# Designing a nanobody against a DUF995 domain protein

A surface that mixes aromatic rings with charged side chains poses a chemical problem: a binder must cover the nonpolar patches without stripping water from charges it cannot pair. The site here, on a DUF995 domain-containing protein from Gammaproteobacteria, is such a surface, built from strands and loops bearing tyrosine, phenylalanine, methionine, glutamate and lysine.

Target sequence: MLTLNAKKSVYLTLAAAVTSAALLVSGAANANSAPSAQEISDAVSDHSYQGSMSEPNSGFNEYYAPDGTIHGKGYTGEWTTRAGEMCFAYGEGPTCYGVSLDGPSMVLRMDGEIKGSGMLIPGNTVK

Starting nanobody: DVQLQASGGGSVQAGGSLRLSCVASQNVDNFATLGWYRQVPGSQRERVALIQPGLIEYAGSVEGRFTISRDNAKNSIYLQMNNLKPEDSAVYYCRAYSRTDYWGQGTQVTVSS

The two are predicted to dock like this:
């Protein structure tokens, strides 16, 4: 004694649970991920950054003290870090750059463009 | 005791070029910031271009037309100004900063349409 007169559309819930357990071994130890604030600070603190601009005889050399100060030839400034970036203040600023680290090499970017590049050298080479 | 002497301004027609020079009384490596700024009467001085350690930066309105450079052997900084427009008319000032600001006296640039 069953009269089923359902005029409403009944949605059949098909739970197609396709569980693909892909065991991927991630071997990308040197991926191009942005470094943390701490990774950048550890790389630059108590190091000198030596690089050049595009002009002839435009080399620069500055020291990043652990207290957050910059020491250059005849000048000072302030440095800080945050996730993926290093920030510099030289009488105005701060100005922040995206950081890429590869061993002792550091590249500074803004809006995807390289703005500076150089080598991190332990200790103060500014004298 | 730092002196900055700006020169190279003048009158030019739109689309023309000028090269500004600024001679410092000491080595330009002694400064954290070297730059060019401009001012139209009744307005605030605005940044045009600067050099800092590892950075050259331009105002958006001049990018691709202006080039800042320096010559350490001549204690000089330069601004090459190409494809000039009437809106580039201003007094241009060079700046050097180490622990305090030093400003050049300015040089007038006038671009006629």
């Amino acid at each position: 004694m069953l009269t089923l007169n359902a005029k409403k559309s009944v949605y059949l819930t098909l739970a197609a649970a396709v569980t693909s357990a892909a065991l991927l071994v991630s071997g990308a130890a040197n991926a191009n991920s942005a470094p943390s604030a701490q990774e950048i600070s550890d790389a630059v603190s108590d190091h000198s950054y030596q690089g050049s601009m595009s002009e002839p005889n435009s080399g620069f050399n500055e020291y990043y003290a652990p207290d957050g100060t910059i020491h250059g030839k005849g000048y000072t400034g302030e440095w800080t870090t945050r996730a993926g970036e290093m920030c510099f203040a030289y009488g105005e600023g701060p100005t922040c750059y995206g950081v890429s680290l590869d061993g002792p090499s550091m590249v500074l970017r803004m809006d995807g463009e390289i703005k500076g590049s150089g080598m991190l050298i332990p200790g103060n080479t500014v004298k | 005791d730092v002196q900055l002497q700006a020169s190279g301004g003048g009158s030019v027609q739109a689309g023309g070029s000028l090269r500004l020079s600024c001679v410092a009384s000491q080595n330009v490596d002694n400064f954290a910031t070297l730059g060019w700024y401009r001012q139209v009467p009744g307005s605030q001085r605005e940044r045009v271009a600067l050099i800092q350690p590892g950075l050259i930066e331009y105002a958006g309105s001049v990018e691709g037309r202006f080039t800042i450079s320096r010559d350490n052997a001549k204690n000089s900084i330069y601004l090459q100004m190409n494809n000039l427009k009437p809106e580039d008319s201003a007094v241009y000032y060079c700046r050097a900063y180490s622990r305090t600001d030093y400003w050049g006296q300015g040089t007038q640039v006038t671009v006629s349409s």

Numbering is sequential along each chain and follows no antibody scheme. Every structure and binding outcome here is a computed prediction, and none is an experimental measurement. The starting design is the first current lead, and every edit is to the binder.

Trial 1. Ile56 to Phe, in CDR2, ranks about the same as the current lead. The isoleucine only grazes target Met53, Ser54 and Lys115, whereas the ring rests against Met53 and Glu55. The added contact brings no evident benefit, and Ile56 stays.

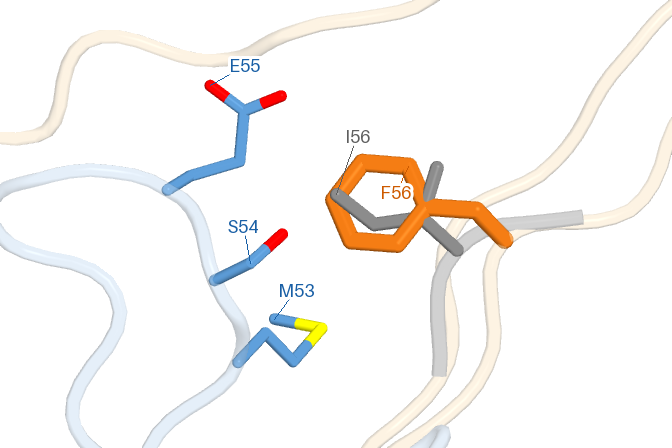
Ile56 to Phe, with the old side chain in gray, the new one in orange, and target Met53, Ser54 and Glu55 in blue. Dashes in these pictures mark polar contacts in a single prediction; a bond that most other predictions lack is treated as absent in the text.

Trial 2. Ala32 to Leu, in CDR1, ranks worse. Alanine's methyl group lies against target Tyr75 and Tyr90, but with leucine the binder cannot be placed reliably. A longer, branched chain may fit poorly beside these rings, so Ala32 remains.

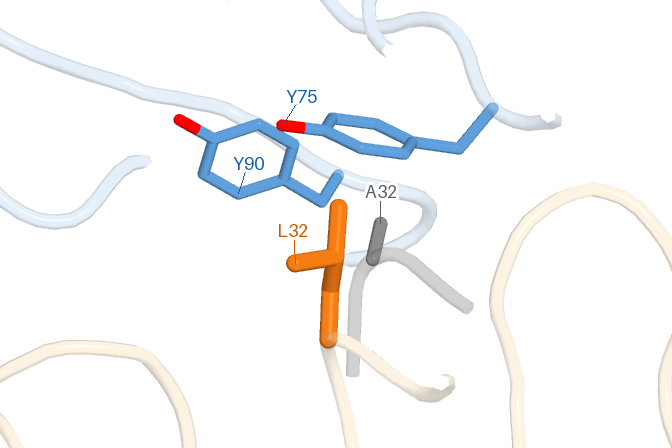
Ala32 to Leu, with target Tyr75 and Tyr90.

Trial 3. Gln52 to Tyr and Gly54 to Ala, both in CDR2, are predicted to improve binding greatly. Tyr52 contacts target Tyr90, as the glutamine did. Gly54 made a backbone hydrogen bond with target Gly116, while Ala54 nestles against Tyr49 and Phe60. Elsewhere, binder Asp29 gains a salt bridge to target Lys73, Leu55 reaches target Phe88, and Arg70 hydrogen bonds to the backbone of target Ser58. Binder Tyr37 and Arg47 lose target Glu92, and Thr33 loses its bond to Tyr90. Burying a methyl group among rings plausibly helps, though neither edit is tested alone. Both enter the current lead.

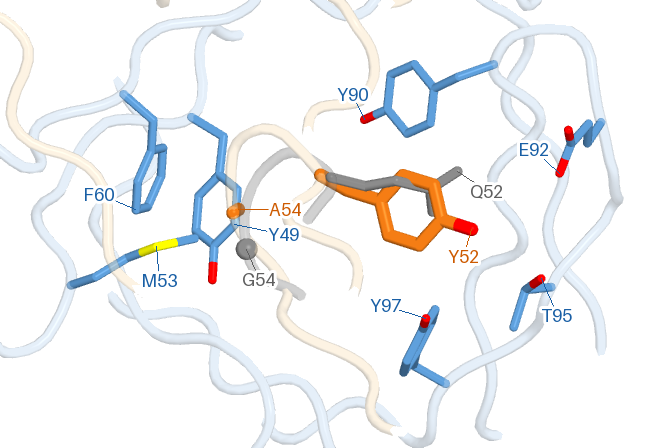
Gln52 to Tyr and Gly54 to Ala, with target Tyr49, Phe60 and Tyr90.

Trial 4. Leu55 to Asn and Glu57 to Asp, in CDR2, rank far worse. In the current lead, Leu55 sits among target Phe88, Tyr97, Leu108 and Lys115, and Glu57 hydrogen bonds to that same tyrosine. The variant has no dependable pose. An amide may suit this greasy patch badly, or the shorter acid may fall short of its partner. Neither edit is kept.

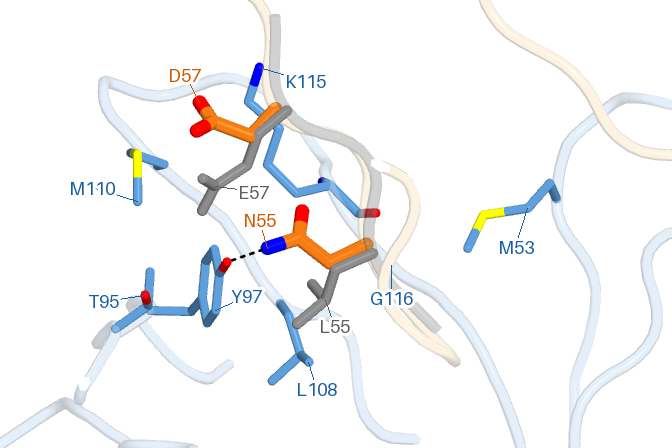
Leu55 to Asn and Glu57 to Asp, with target Tyr97, Leu108 and Lys115.

Trial 5. Leu55 to Asp, with Ser98 to Tyr in CDR3, is predicted to impair binding severely. Ser98 only brushes target Gly74 and Tyr75, and the new arrangement is too uncertain to read. Moving a carboxylate from water into leucine's mostly nonpolar surroundings is probably costly, even near target Lys115, but the added tyrosine may contribute. The current lead stands.

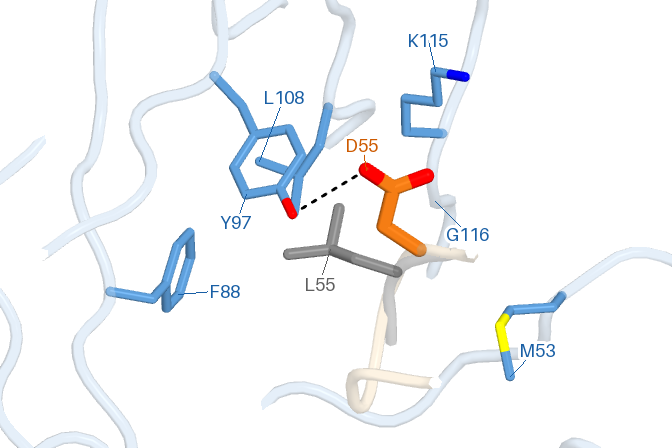
Leu55 to Asp, with target Phe88, Tyr97, Leu108 and Lys115.

Trial 6. Leu55 to Val ranks better. Valine keeps contact with target Tyr97 and Lys115 but gives up Phe88 and Leu108, and binder Tyr52 slips away from target Tyr90. These losses do not explain the gain, although a compact nonpolar group might let the loop settle more easily. Val55 is carried forward.

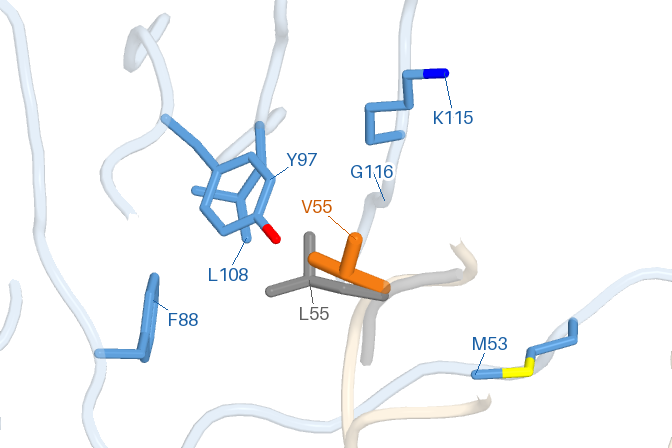
Leu55 to Val, with target Phe88, Tyr97, Leu108 and Lys115.

Trial 7. Arg95 to His and Tyr97 to Ile, in the binder's CDR3, are predicted to impair binding. Arg95 forms a salt bridge with target Glu92, and binder Tyr97 lies against target Gly91. Neither replacement holds a lasting contact, and binder Arg70 trades packing on target Ser58 for Met53. Histidine is shorter than arginine and usually uncharged, while isoleucine lacks a flat face to lay on glycine. Either could matter, and both are dropped.

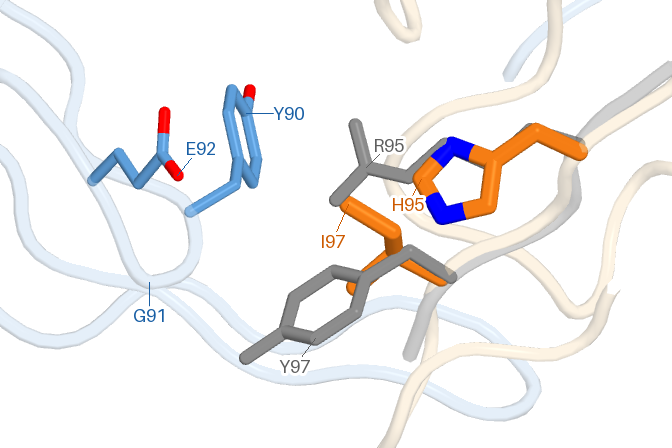
Arg95 to His and Tyr97 to Ile, with target Gly91 and Glu92.

Trial 8. Tyr52 to Gln and Pro53 to Val, in CDR2, rank better. The restored glutamine packs against target Tyr90, which the tyrosine by now scarcely reaches. Val53 keeps proline's contacts with target Glu62, Tyr75 and Tyr90 and adds Phe60. Binder Asn30 meets target Gly74, while Glu63 loses a salt bridge to target Lys115. Fuller coverage of the aromatic cluster may explain the pair's advantage, and both edits join the current lead.

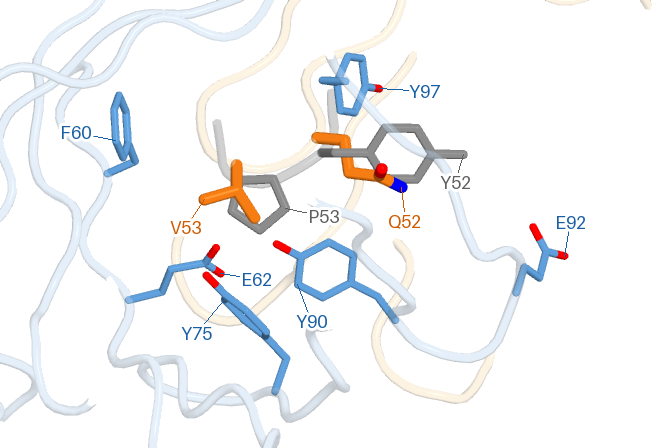
Tyr52 to Gln and Pro53 to Val, with target Phe60, Glu62, Tyr75 and Tyr90.

Trial 9. Asp29 to Glu and Ala32 to Pro, in CDR1, are predicted to improve binding. Glu29 preserves the packing and salt bridge with target Lys73, Pro32 takes alanine's place against Tyr75 and Tyr90, and binder Asn30 leaves target Gly74. No new partner accounts for the result. Glutamate's reach may ease the ion pair, or proline may stiffen the loop. Both are retained.

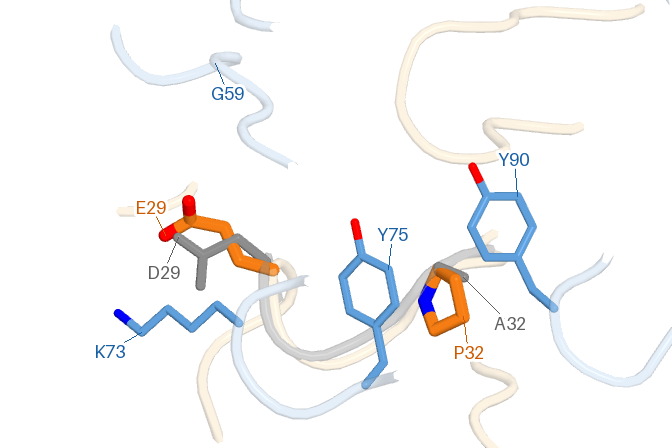
Asp29 to Glu and Ala32 to Pro, with target Lys73, Tyr75 and Tyr90.

Trial 10. Ala54 to Leu ranks far worse. Alanine fits against target Tyr49 and Phe60. With leucine the binder shifts, and this residue meets target Met53, Phe60 and Phe88 and makes a backbone hydrogen bond to Tyr97. Binder Arg47 regains target Glu92 and Val55 finds new neighbors, but Glu29 loses target Lys73 and Pro32 loses Tyr90. The space apparently cannot take leucine without displacing the binder, so Ala54 stays.

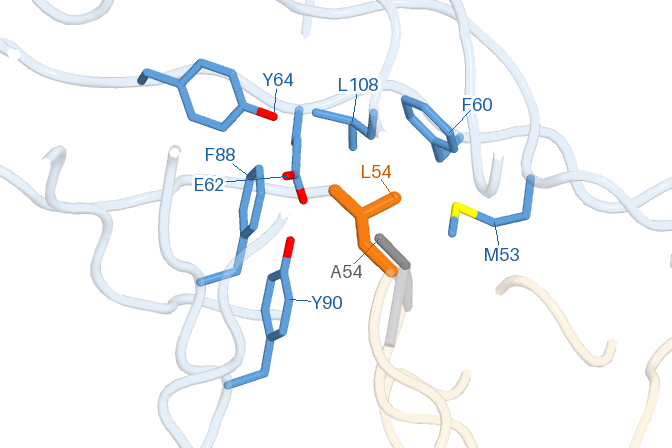
Ala54 to Leu, with the old binder laid onto the new pose, and target Met53, Phe60 and Phe88.

Trial 11. Val53 to Tyr and Val55 to Thr are predicted to impair binding sharply. The pose moves. Tyr53 leaves target Phe60 and Tyr75, packs against Met53, Tyr90 and Tyr97, and hydrogen bonds to Glu62. Thr55 swaps valine's packing on target Tyr97 for a hydrogen bond. Other polar contacts appear, but binder Glu29 parts from target Lys73 and Ala54 from Tyr49. Bulk at 53 or polarity at 55 could be responsible, and both valines remain.

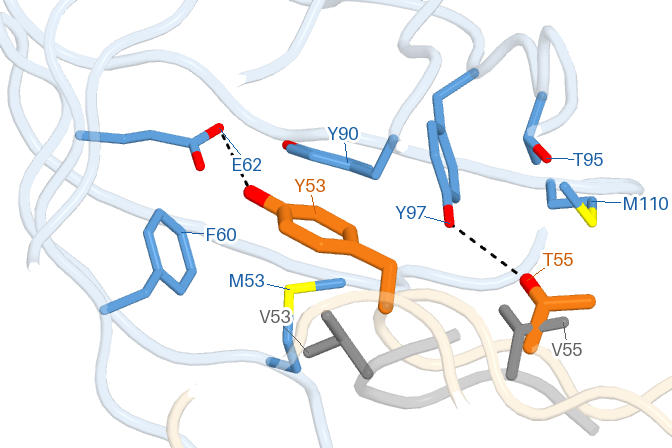
Val53 to Tyr and Val55 to Thr, with the old binder laid onto the new pose, and target Phe60, Glu62, Tyr90 and Tyr97.

Trial 12. Val55 to Phe ranks far worse. The ring keeps valine's contact with target Tyr97 and adds Lys115, but binder Ala54 comes away from target Tyr49. A large side chain here may pry its neighbor out of place, which suggests that size matters as well as nonpolar character. Val55 stays.

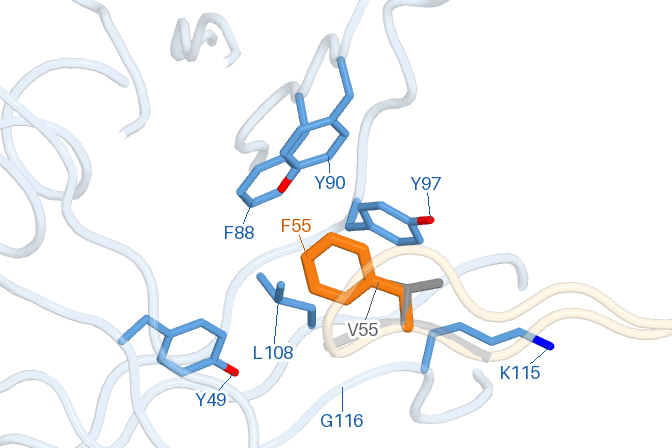
Val55 to Phe, with target Tyr49, Tyr97 and Lys115.

Trial 13. Pro32 to Leu, with binder Tyr97 to Gln, is predicted to impair binding heavily. The proline lies against target Tyr75 and Tyr90, and the tyrosine covers Gly91 and Glu92. Without them, no trustworthy pose emerges. Leucine at 32 also ranks worse on its own in trial 2, though losing the CDR3 ring may add to the cost. Both edits are set aside.

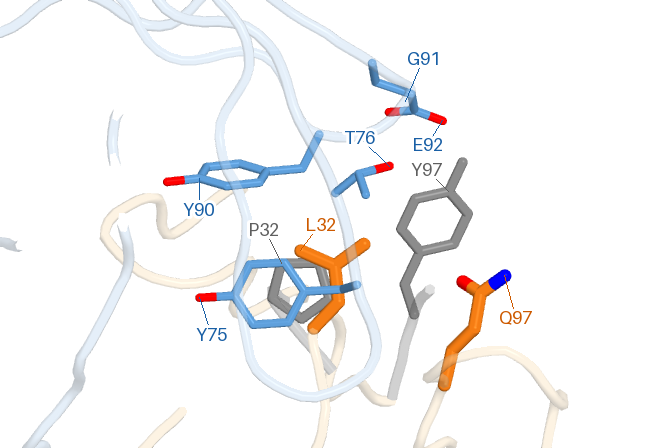
Pro32 to Leu and Tyr97 to Gln, with target Tyr75, Tyr90, Gly91 and Glu92.

Trial 14. Ile56 to Leu leaves the ranking essentially unchanged. Both residues pack against target Met53 and share a backbone hydrogen bond with Lys115. That bond needs no particular side chain, which may help explain the tolerance. The current lead keeps Ile56.

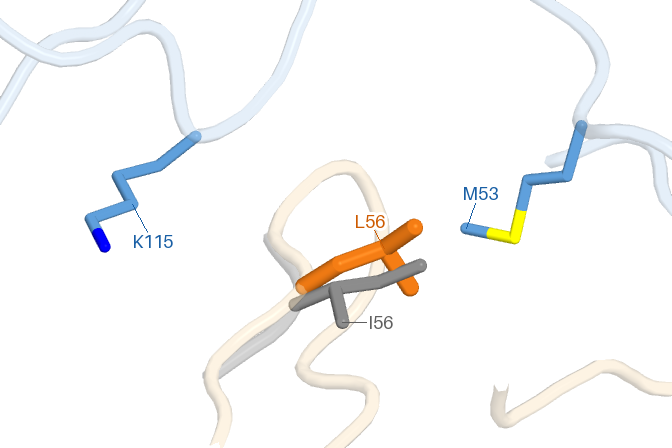
Ile56 to Leu, with target Met53 and Lys115.

Trial 15. Gln52 to Val ranks about level with the current lead. Either side chain rests on target Tyr90, and the variant also brings binder Val55 against target Lys115. Glutamine's amide therefore seems dispensable, but with no clear gain Gln52 remains.

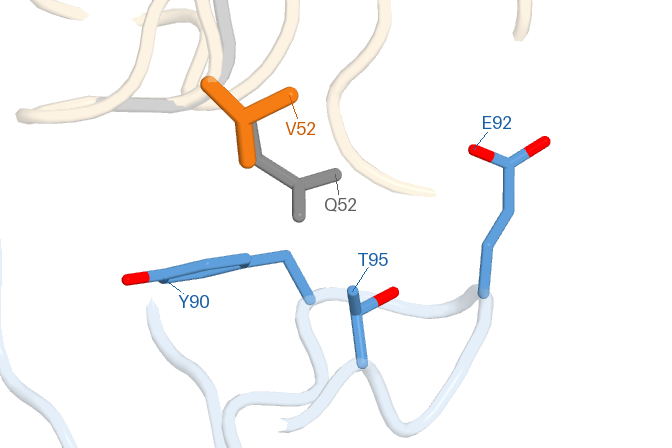
Gln52 to Val, with target Tyr90, Glu92 and Thr95.

Trial 16. Pro32 to Phe and Ser98 to Gly rank worse. Phe32 still contacts target Tyr75 and Tyr90, while Gly98 loses serine's light touch on Gly74 and Tyr75. Binder Asn30 and Val55 gain packing, but the salt bridges from Glu29 to target Lys73 and Arg95 to target Glu92 disappear, as does Glu57's hydrogen bond to target Tyr97. The bulky ring or a looser CDR3 may disturb these pairings. Neither edit is adopted.

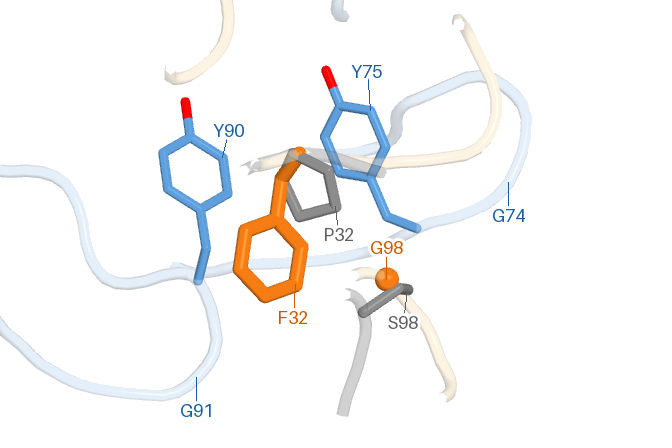
Pro32 to Phe and Ser98 to Gly, with target Gly74, Tyr75 and Tyr90.

The best design overall comes from trial 9. It ranks far better than the start, has a confidently predicted interface, and differs by carrying Glu29, Pro32, Val53, Ala54 and Val55.

Final nanobody: DVQLQASGGGSVQAGGSLRLSCVASQNVENFPTLGWYRQVPGSQRERVALIQVAVIEYAGSVEGRFTISRDNAKNSIYLQMNNLKPEDSAVYYCRAYSRTDYWGQGTQVTVSS

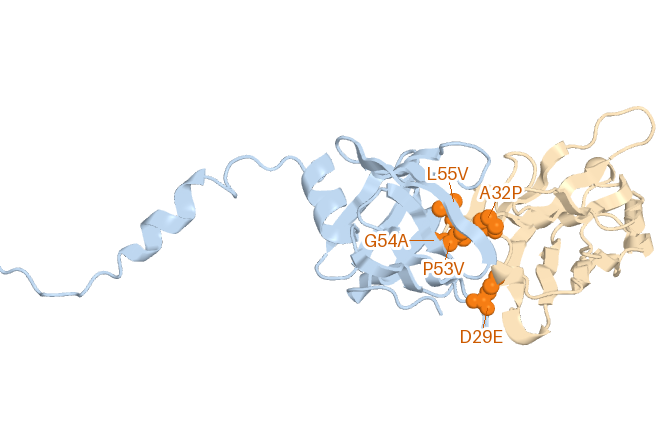
The whole final complex, with the target pale blue, the binder pale orange, and side chains that differ from the start as orange spheres.

For this target, the predictions favor compact nonpolar side chains against the aromatic surface. CDR2 supplies the center: Val53 against target Phe60, Glu62, Tyr75 and Tyr90, Ala54 against Tyr49 and Phe60, and Val55 against Tyr97. Pro32 adds a small ring against target Tyr75 and Tyr90. Binder position 52 accepts glutamine or valine, and 56 tolerates the nonpolar residues tried.

Around this center, the favored design pairs an acid at 29 with target Lys73 and Arg95 with target Glu92. Binder Glu57 hydrogen bonds to target Tyr97, and the binder's own Tyr97 covers Gly91 and Glu92, although none of these flanking residues is tested alone. Framework Arg70 and Asn72 bond to the backbone of the target's Asn57 to Gly59 loop.

The predictions argue most directly against leucine at 32 or 54 and phenylalanine at 55. Paired edits also caution against large rings at 32 or 53, polar groups at 55, and replacing binder Arg95 or Tyr97. They favor a close fit that preserves the surrounding salt bridges over added bulk.